Mutations in a helical minibinder against the flagellar protein FliT

The binder covers a helical surface of the flagellar protein FliT from Paenibacillus, where aromatic and aliphatic side chains lie among charged and polar ones. All structures and binding changes described here are model predictions, not experimental observations.

Target sequence: MSVDDYLDLLNYAKAIKDGQWQADIIERLKNLSAAAESPQIQEESVIELWSRFDAINIMIMKLFEKLRENEHSEQQFQWKEQLWELRLERSILSKKILNRYIRIR

Starting binder, 72 residues: SEEERQEEIALLKFLLARNARRVRKLEAAERRIKENDPDSPESREELEMIAEMIAFYKLIMAHERARLRELQ

Here is the predicted structure of the unmutated complex.
Amino acid sequence: MSVDDYLDLLNYAKAIKDGQWQADIIERLKNLSAAAESPQIQEESVIELWSRFDAINIMIMKLFEKLRENEHSEQQFQWKEQLWELRLERSILSKKILNRYIRIR
Amino acid sequence: SEEERQEEIALLKFLLARNARRVRKLEAAERRIKENDPDSPESREELEMIAEMIAFYKLIMAHERARLRELQ
Repeated sequence: MSVDDYLDLLNYAKAIKDGQWQADIIERLKNLSAAAESPQIQEESVIELWSRFDAINIMIMKLFEKLRENEHSEQQFQWKEQLWELRLERSILSKKILNRYIRIR
Repeated sequence: SEEERQEEIALLKFLLARNARRVRKLEAAERRIKENDPDSPESREELEMIAEMIAFYKLIMAHERARLRELQ
């Protein structure tokens, strides 16, 4: 089954609102991508890591803005949960970035 | 090789400039929060996060500068 076949199935799963089937198709696409890559291609470039790190920092700053501007919103707990998840991912990316600059010799 | 050395120098200079711009933007955001409402719990948490972000960029920039000195 090709990538094009999985994309067709994903579009159909979206149309019928089958969230579990969508998630299964996405997982299979990820596995195809990982299997097609050589070991040396699976490593992200430092530029890609910085781009993801910057995007996460921007999302964090926007969440703080929402928290300040909407003190009484029912969404306060949801935004704080998203903030926690982004801070965790930021921590993981920070370690990956630092590892690119510190090399074992 | 000399080509690889020159490529690494160019990359480090680009990253240094990019990271310095990010620090300047974060410092501006820090000033804005301190001027408007520095004492709310939300502002304090945001300022702590900004300080962490600045500290990380500066740590990496120190490594970038050190590597540049080694290559040049």

The binder's helix 1 lies against target I47, W50 and D54. Its helix 2 stretches from target F64, R68 and R87, past W50 and F53, to I97, L98 and Y101. Mutations always refer to the binder, and each design is compared with the parent, the best design up to that point.

1. R22K+E42V+L59K is predicted to stabilize the complex. On helix 2, E42 only grazes target F64 and R68, whereas V42 rests against L67 and R68, plausibly adding nonpolar contact. K59 settles onto target L98, which the leucine hardly reached. On helix 1, K22 gives up the arginine's salt bridge to target D54. The gain cannot be assigned to any one mutation, and all three carry forward in the new parent.

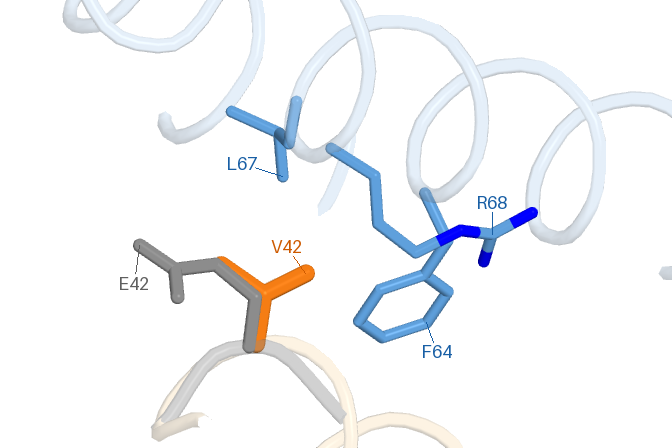
E42V with target F64, L67 and R68; in the close-ups, the old side chain is gray, the new one orange and the target's residues blue. These views use one predicted model apiece and draw its polar contacts as dashes; the text follows the consensus of the predictions, so the two can differ.

2. With N19Q+E46R+E52L, predicted affinity is much lower, and the model cannot place the binder reliably. In the parent, N19 contacts target W50, E52 skims R90, and E46 lies against F64 while pairing with R68. Putting a positive charge beside target R68 could turn attraction into repulsion, although there is no dependable structure to support this. The parent stays.

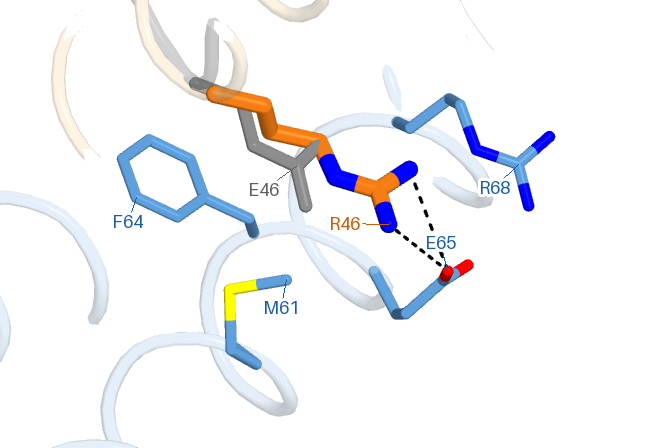
E46R with target M61, F64, E65 and R68.

3. R18F+S43E+F56V is far less likely to bind, by the model, and yields no trustworthy binding geometry. The parent's F56 sits among target W50, F53, S94 and I97, a space that valine is probably too small to fill. Phenylalanine at 18 also cannot replace the arginine's salt bridge to target D54. S43 had only marginal contact with target R68. The mutations are dropped.

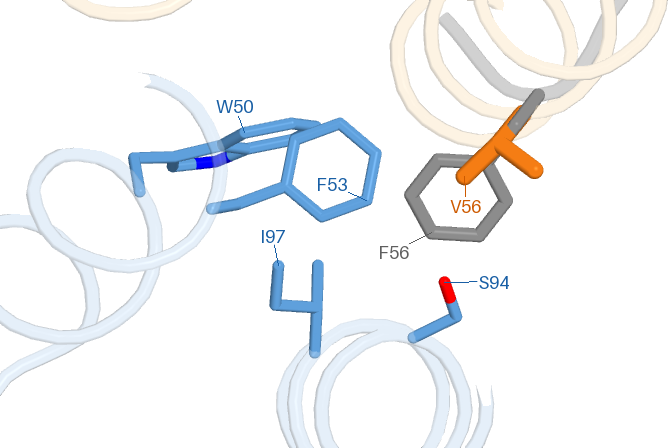
F56V with target W50, F53, S94 and I97, the variant laid onto the earlier design's pose.

4. F14S+Y57Q+I60L is predicted to destabilize the complex greatly. F14 had covered target I47, while Y57 lay against W50 and F53 and hydrogen-bonded to D54. Neither polar replacement holds a lasting contact. L60 keeps target W50, I97 and Y101 but loses L98, and the binder moves on the surface. Removing two aromatic rings from nonpolar partners is a likely cause, and the parent is retained.

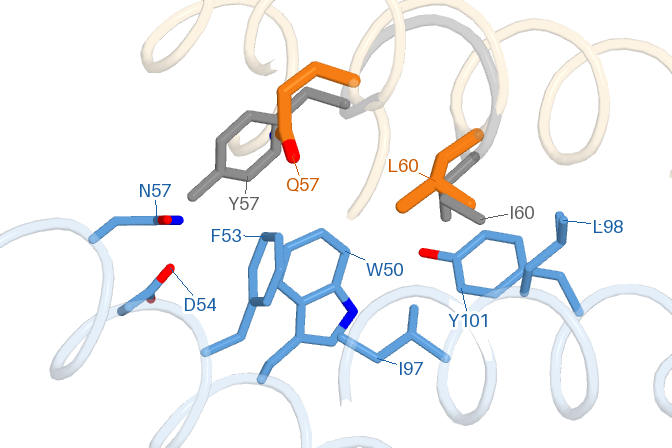
I60L and Y57Q with target W50, F53, D54, N57, I97, L98 and Y101.

5. Predicted affinity falls steeply for M49K+F56E+Y57V, which has no reliable docked arrangement. In the parent, M49 touches target I60, F64 and R90, while F56 and Y57 share W50 and F53. The mutations put a lysine where it could repel target R90, an acid in a largely nonpolar site, and a short side chain in place of the hydrogen-bonding tyrosine. Any of these could be costly, and none is kept.

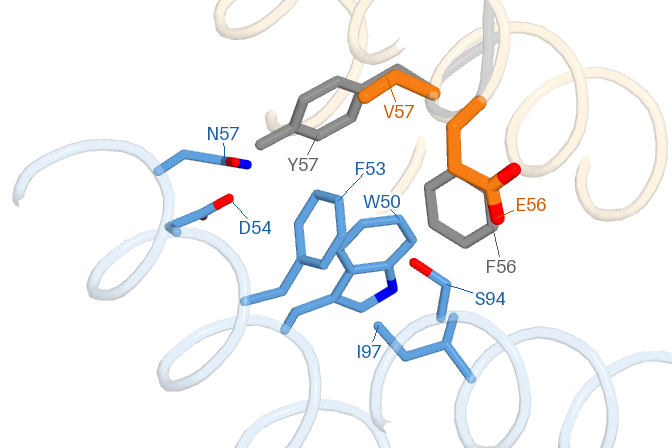
F56E and Y57V with target W50, F53, D54, N57, S94 and I97, the variant laid onto the earlier design's pose.

6. D37E+E64M+R67I is more likely to bind, by the model. In the loop, D37 had no lasting contact, but the longer E37 reaches target R68 and forms a salt bridge. On helix 2, M64 trades the glutamate's hydrogen bond to target Y101 for nonpolar contact with both W50 and Y101. I67 also meets Y101, where R67 was unengaged. Better coverage of these rings and the added charge pair may both help. This design becomes the parent.

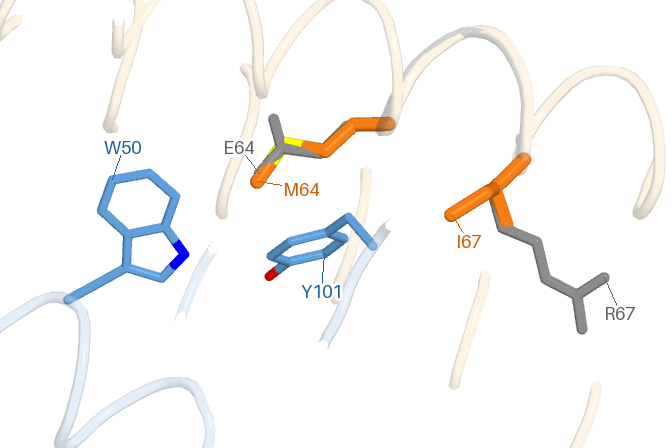
E64M and R67I with target W50 and Y101, the old binder laid onto the new pose.

7. For L15R+R21P+I50F, the model predicts strong destabilization. L15 had nestled against target V46 and W50, whereas R15 pairs with D5 and D8 near the target's N-terminus. The binder is repositioned, and helix 1 loses contacts with target I47, W50 and D54. Position 21 faces no target residue before or after, but proline may disrupt its helix. F50 touches target M61, as I50 did. The new salt bridges apparently fail to compensate, so the parent stands.

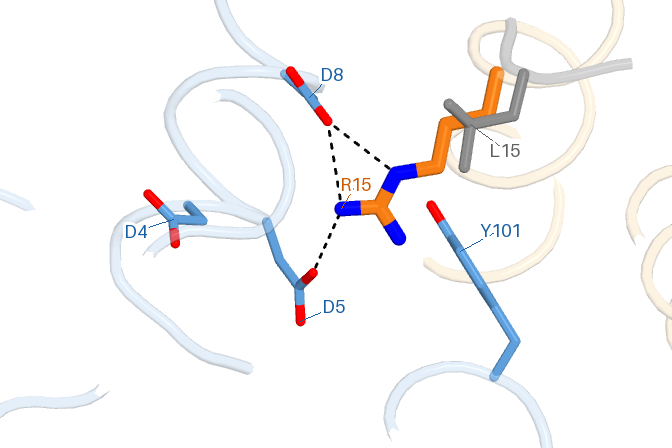
L15R with target D4, D5, D8 and Y101, the old binder laid onto the new pose.

8. F14M+E45P+Y57L has lower predicted affinity. L57 retains target W50 but loses the tyrosine's contact with F53 and its hydrogen bonds to D54 and N57. M14 only brushes target I47. P45 stays beside target F64 but cannot pair with R87, and it may strain helix 2. Binder E52 picks up salt bridges to target R87 and R90, while E37 loses its bridge to R68. The design is set aside.

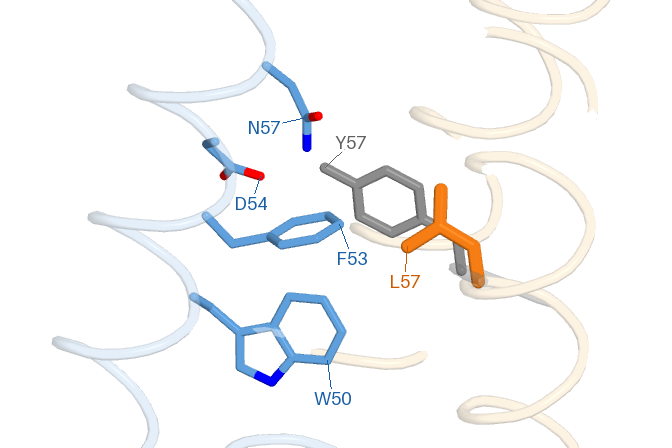
Y57L with target W50, F53, D54 and N57.

9. L11I+H63Y+E70F leaves predicted affinity essentially unchanged. Y63 leans on target L98 and I102, a fuller contact than the histidine's glancing approach to L98 and Y101, but binder K59 lets go of L98. Likewise, I11 largely withdraws from target I47 as binder L15 moves onto it. Position 70 remains unengaged. The contacts seem redistributed with no net gain, and the parent is kept.

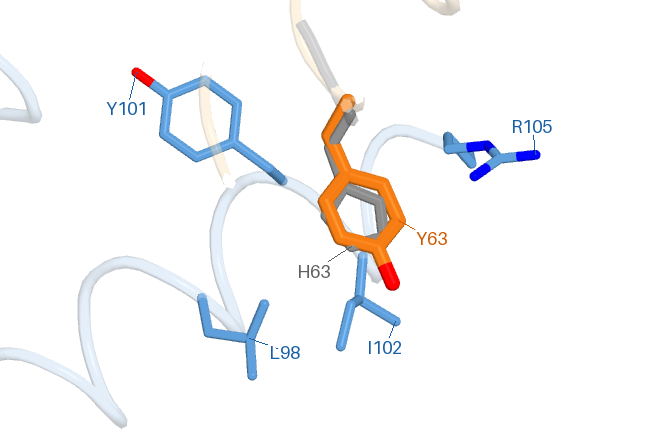
H63Y with target L98, Y101, I102 and R105.

10. By the model, L11V+A29R+E46Q is about as likely to bind as the parent. Q46 replaces the salt bridge to target R68 with a hydrogen bond and touches M61 and F64. R29, where alanine hardly reached target M61, pairs with E65 but also comes near the like charge of R68, so its effects may cancel. V11 makes less contact with target I47 than leucine did, and binder L15 again fills in. Nothing is carried forward.

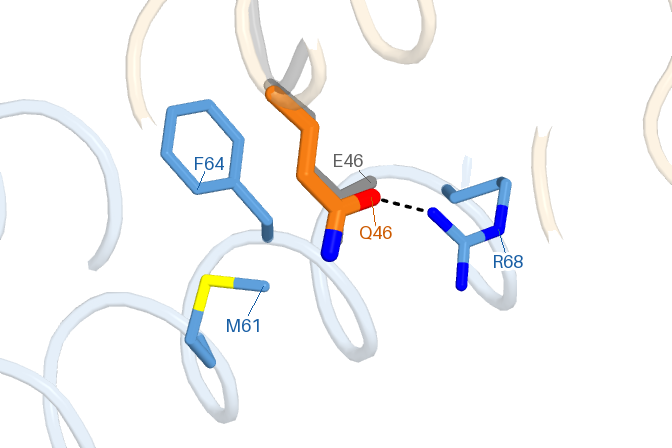
E46Q with target M61, F64 and R68.

11. F14Y+E46N+H63F is predicted to have little effect on the complex's stability. Y14 preserves the aromatic contact with target I47, and F63 takes over L98 from binder K59. The shorter N46 still touches target F64 but no longer engages R68, while binder E52 gains a salt bridge to R90. The charge pair at position 46 thus appears dispensable in this setting. The parent is unchanged.

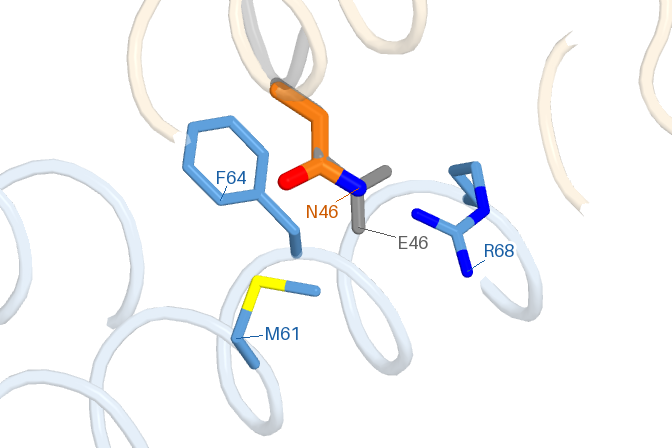
E46N with target M61, F64 and R68.

12. F14L+M53Y+I60L lowers predicted affinity sharply. L14 loses the phenylalanine's hold on target I47. M53 had spanned target N57, I60 and M61, but Y53 hydrogen-bonds to N57 and contacts R90, leaving the two nonpolar partners. Binder E37 also parts from target R68. L60 keeps all the isoleucine's partners, so its contacts do not explain the drop. Lost nonpolar coverage at 14 and 53 is a plausible cause, and the design is discarded.

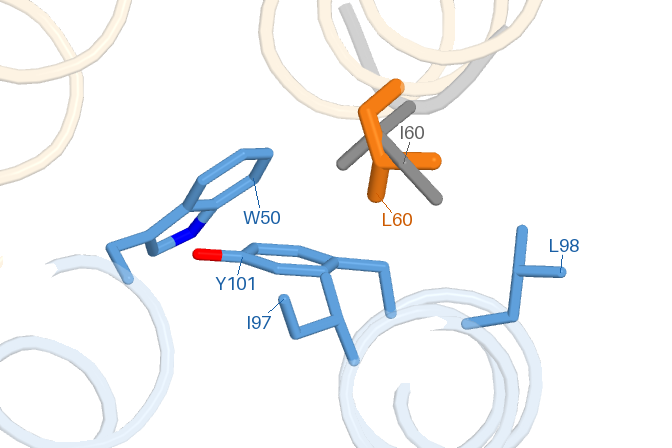
I60L with target W50, I97, L98 and Y101.

13. The model rates F14H+R21E+I60E less likely to bind. Binder I60 had fitted among target W50, I97, L98 and Y101, whereas E60 retains only W50. A carboxylate probably suits this hydrophobic cluster poorly. H14 makes just slight contact with target I47, and position 21 stays out of the interface. The salt bridge from binder E37 to target R68 is also lost. The parent remains.

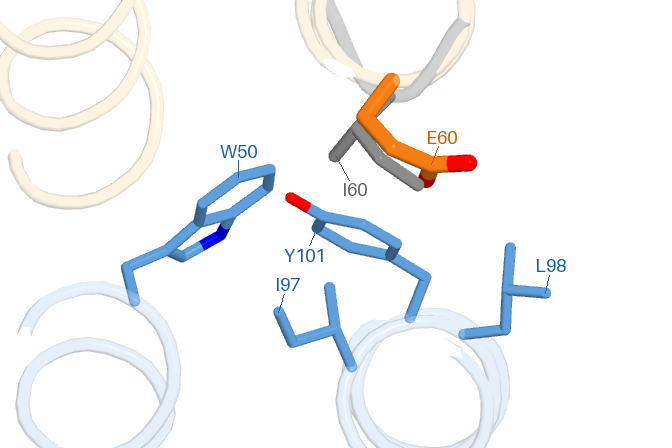
I60E with target W50, I97, L98 and Y101.

14. Predicted affinity holds roughly level with E45W+F56M+I67F. W45 gives up the salt bridge to target R87 but spreads across F64, K80, L83 and W84. M56 keeps target F53 and adds R90, while losing W50, S94 and I97. F67 contacts target R103 in place of Y101. The tryptophan's broad contact may offset losses elsewhere, so this does not establish that methionine equals phenylalanine at 56. These mutations are not adopted.

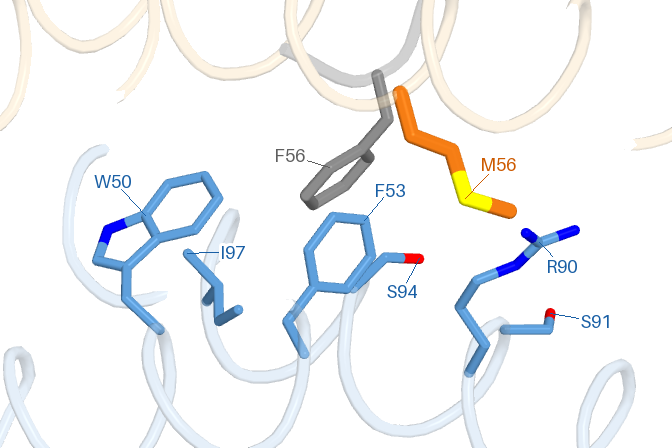
F56M with target W50, F53, R90, S91, S94 and I97.

15. R18K+E46I+M64F is predicted to destabilize the complex severely. K18 preserves the salt bridge to target D54, and the new phenylalanine touches target W50 and Y101, as methionine did. I46 stays against target F64 and R68 without the charge pair, a loss tolerated in designs 10 and 11. Binder F14 leaves target I47, and binder E45 loses its bridge to R87. These changes do not clearly account for so large a drop. The parent is retained.

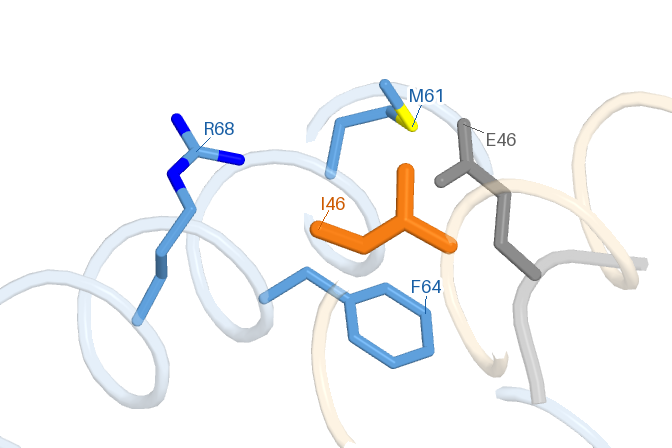
E46I with target M61, F64 and R68.

16. E45M+E52Y+E70V gives a lower predicted affinity. M45 keeps target F64 but loses the salt bridge to R87, without the wider contacts tryptophan made. Y52 rests on target R90 and hydrogen-bonds to S94, where glutamate only skirted R87 and R90. V70, at a previously unengaged position, meets target D5, D8 and L9, while binder V42 leaves L67 and R68. Removing two acids near the target's arginines may outweigh the new contacts, and the design is not kept.

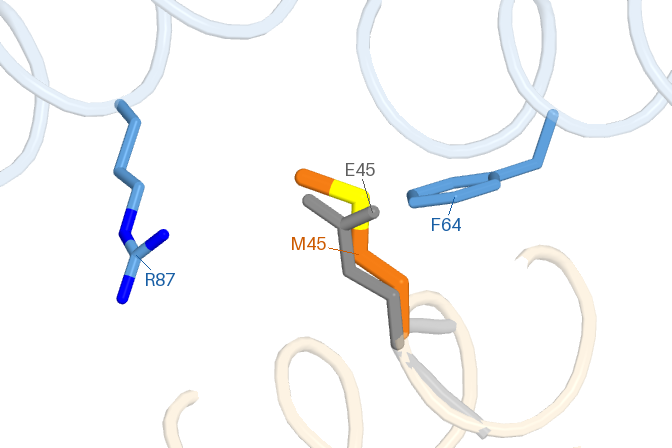
E45M with target F64 and R87, the old binder laid onto the new pose.

The best overall is design 6, which carries R22K+D37E+E42V+L59K+E64M+R67I. The model is confident in its interface and rates it far more likely to bind than the starting binder.

Final sequence: SEEERQEEIALLKFLLARNARKVRKLEAAERRIKENEPDSPVSREELEMIAEMIAFYKKIMAHMRAILRELQ

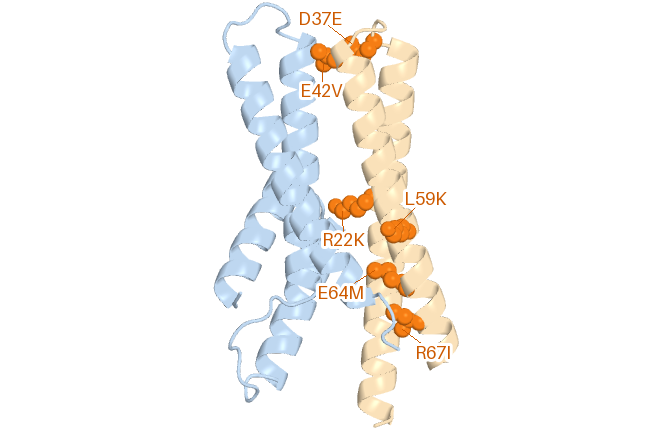
The whole final complex, with the target pale blue, the binder pale orange and side chains that differ from the start as orange spheres.

Because mutations always came in groups, the preferences at single positions are inferences. The predictions favor a hydrophobic core on helix 2: a large nonpolar residue such as F56 against target W50, F53 and I97, Y57 combining ring contact with hydrogen bonds to target D54 and N57, and I60 among target W50, I97, L98 and Y101. Flexible M49 and M53 cover target F64 and M61 respectively, while M64 and I67 extend the nonpolar surface over target Y101. On helix 1, the model favors phenylalanine or tyrosine at 14 against target I47, and L15 against target V46 and W50.

Around this core, the predictions favor R18 opposite target D54, V42 beside target L67, and glutamates at 37 and 45 facing target R68 and R87. Position 46 appears to accept glutamate or a neutral amide, and positions 11 and 63 also seem tolerant. The changes to avoid, by the model, are shrinking the aromatics at 14, 56 and 57, putting charges at 15, 49, 56 or 60, placing arginine or isoleucine at 46, and introducing proline into the helices. New peripheral contacts bring no predicted gain in the designs that give up established ones at the core.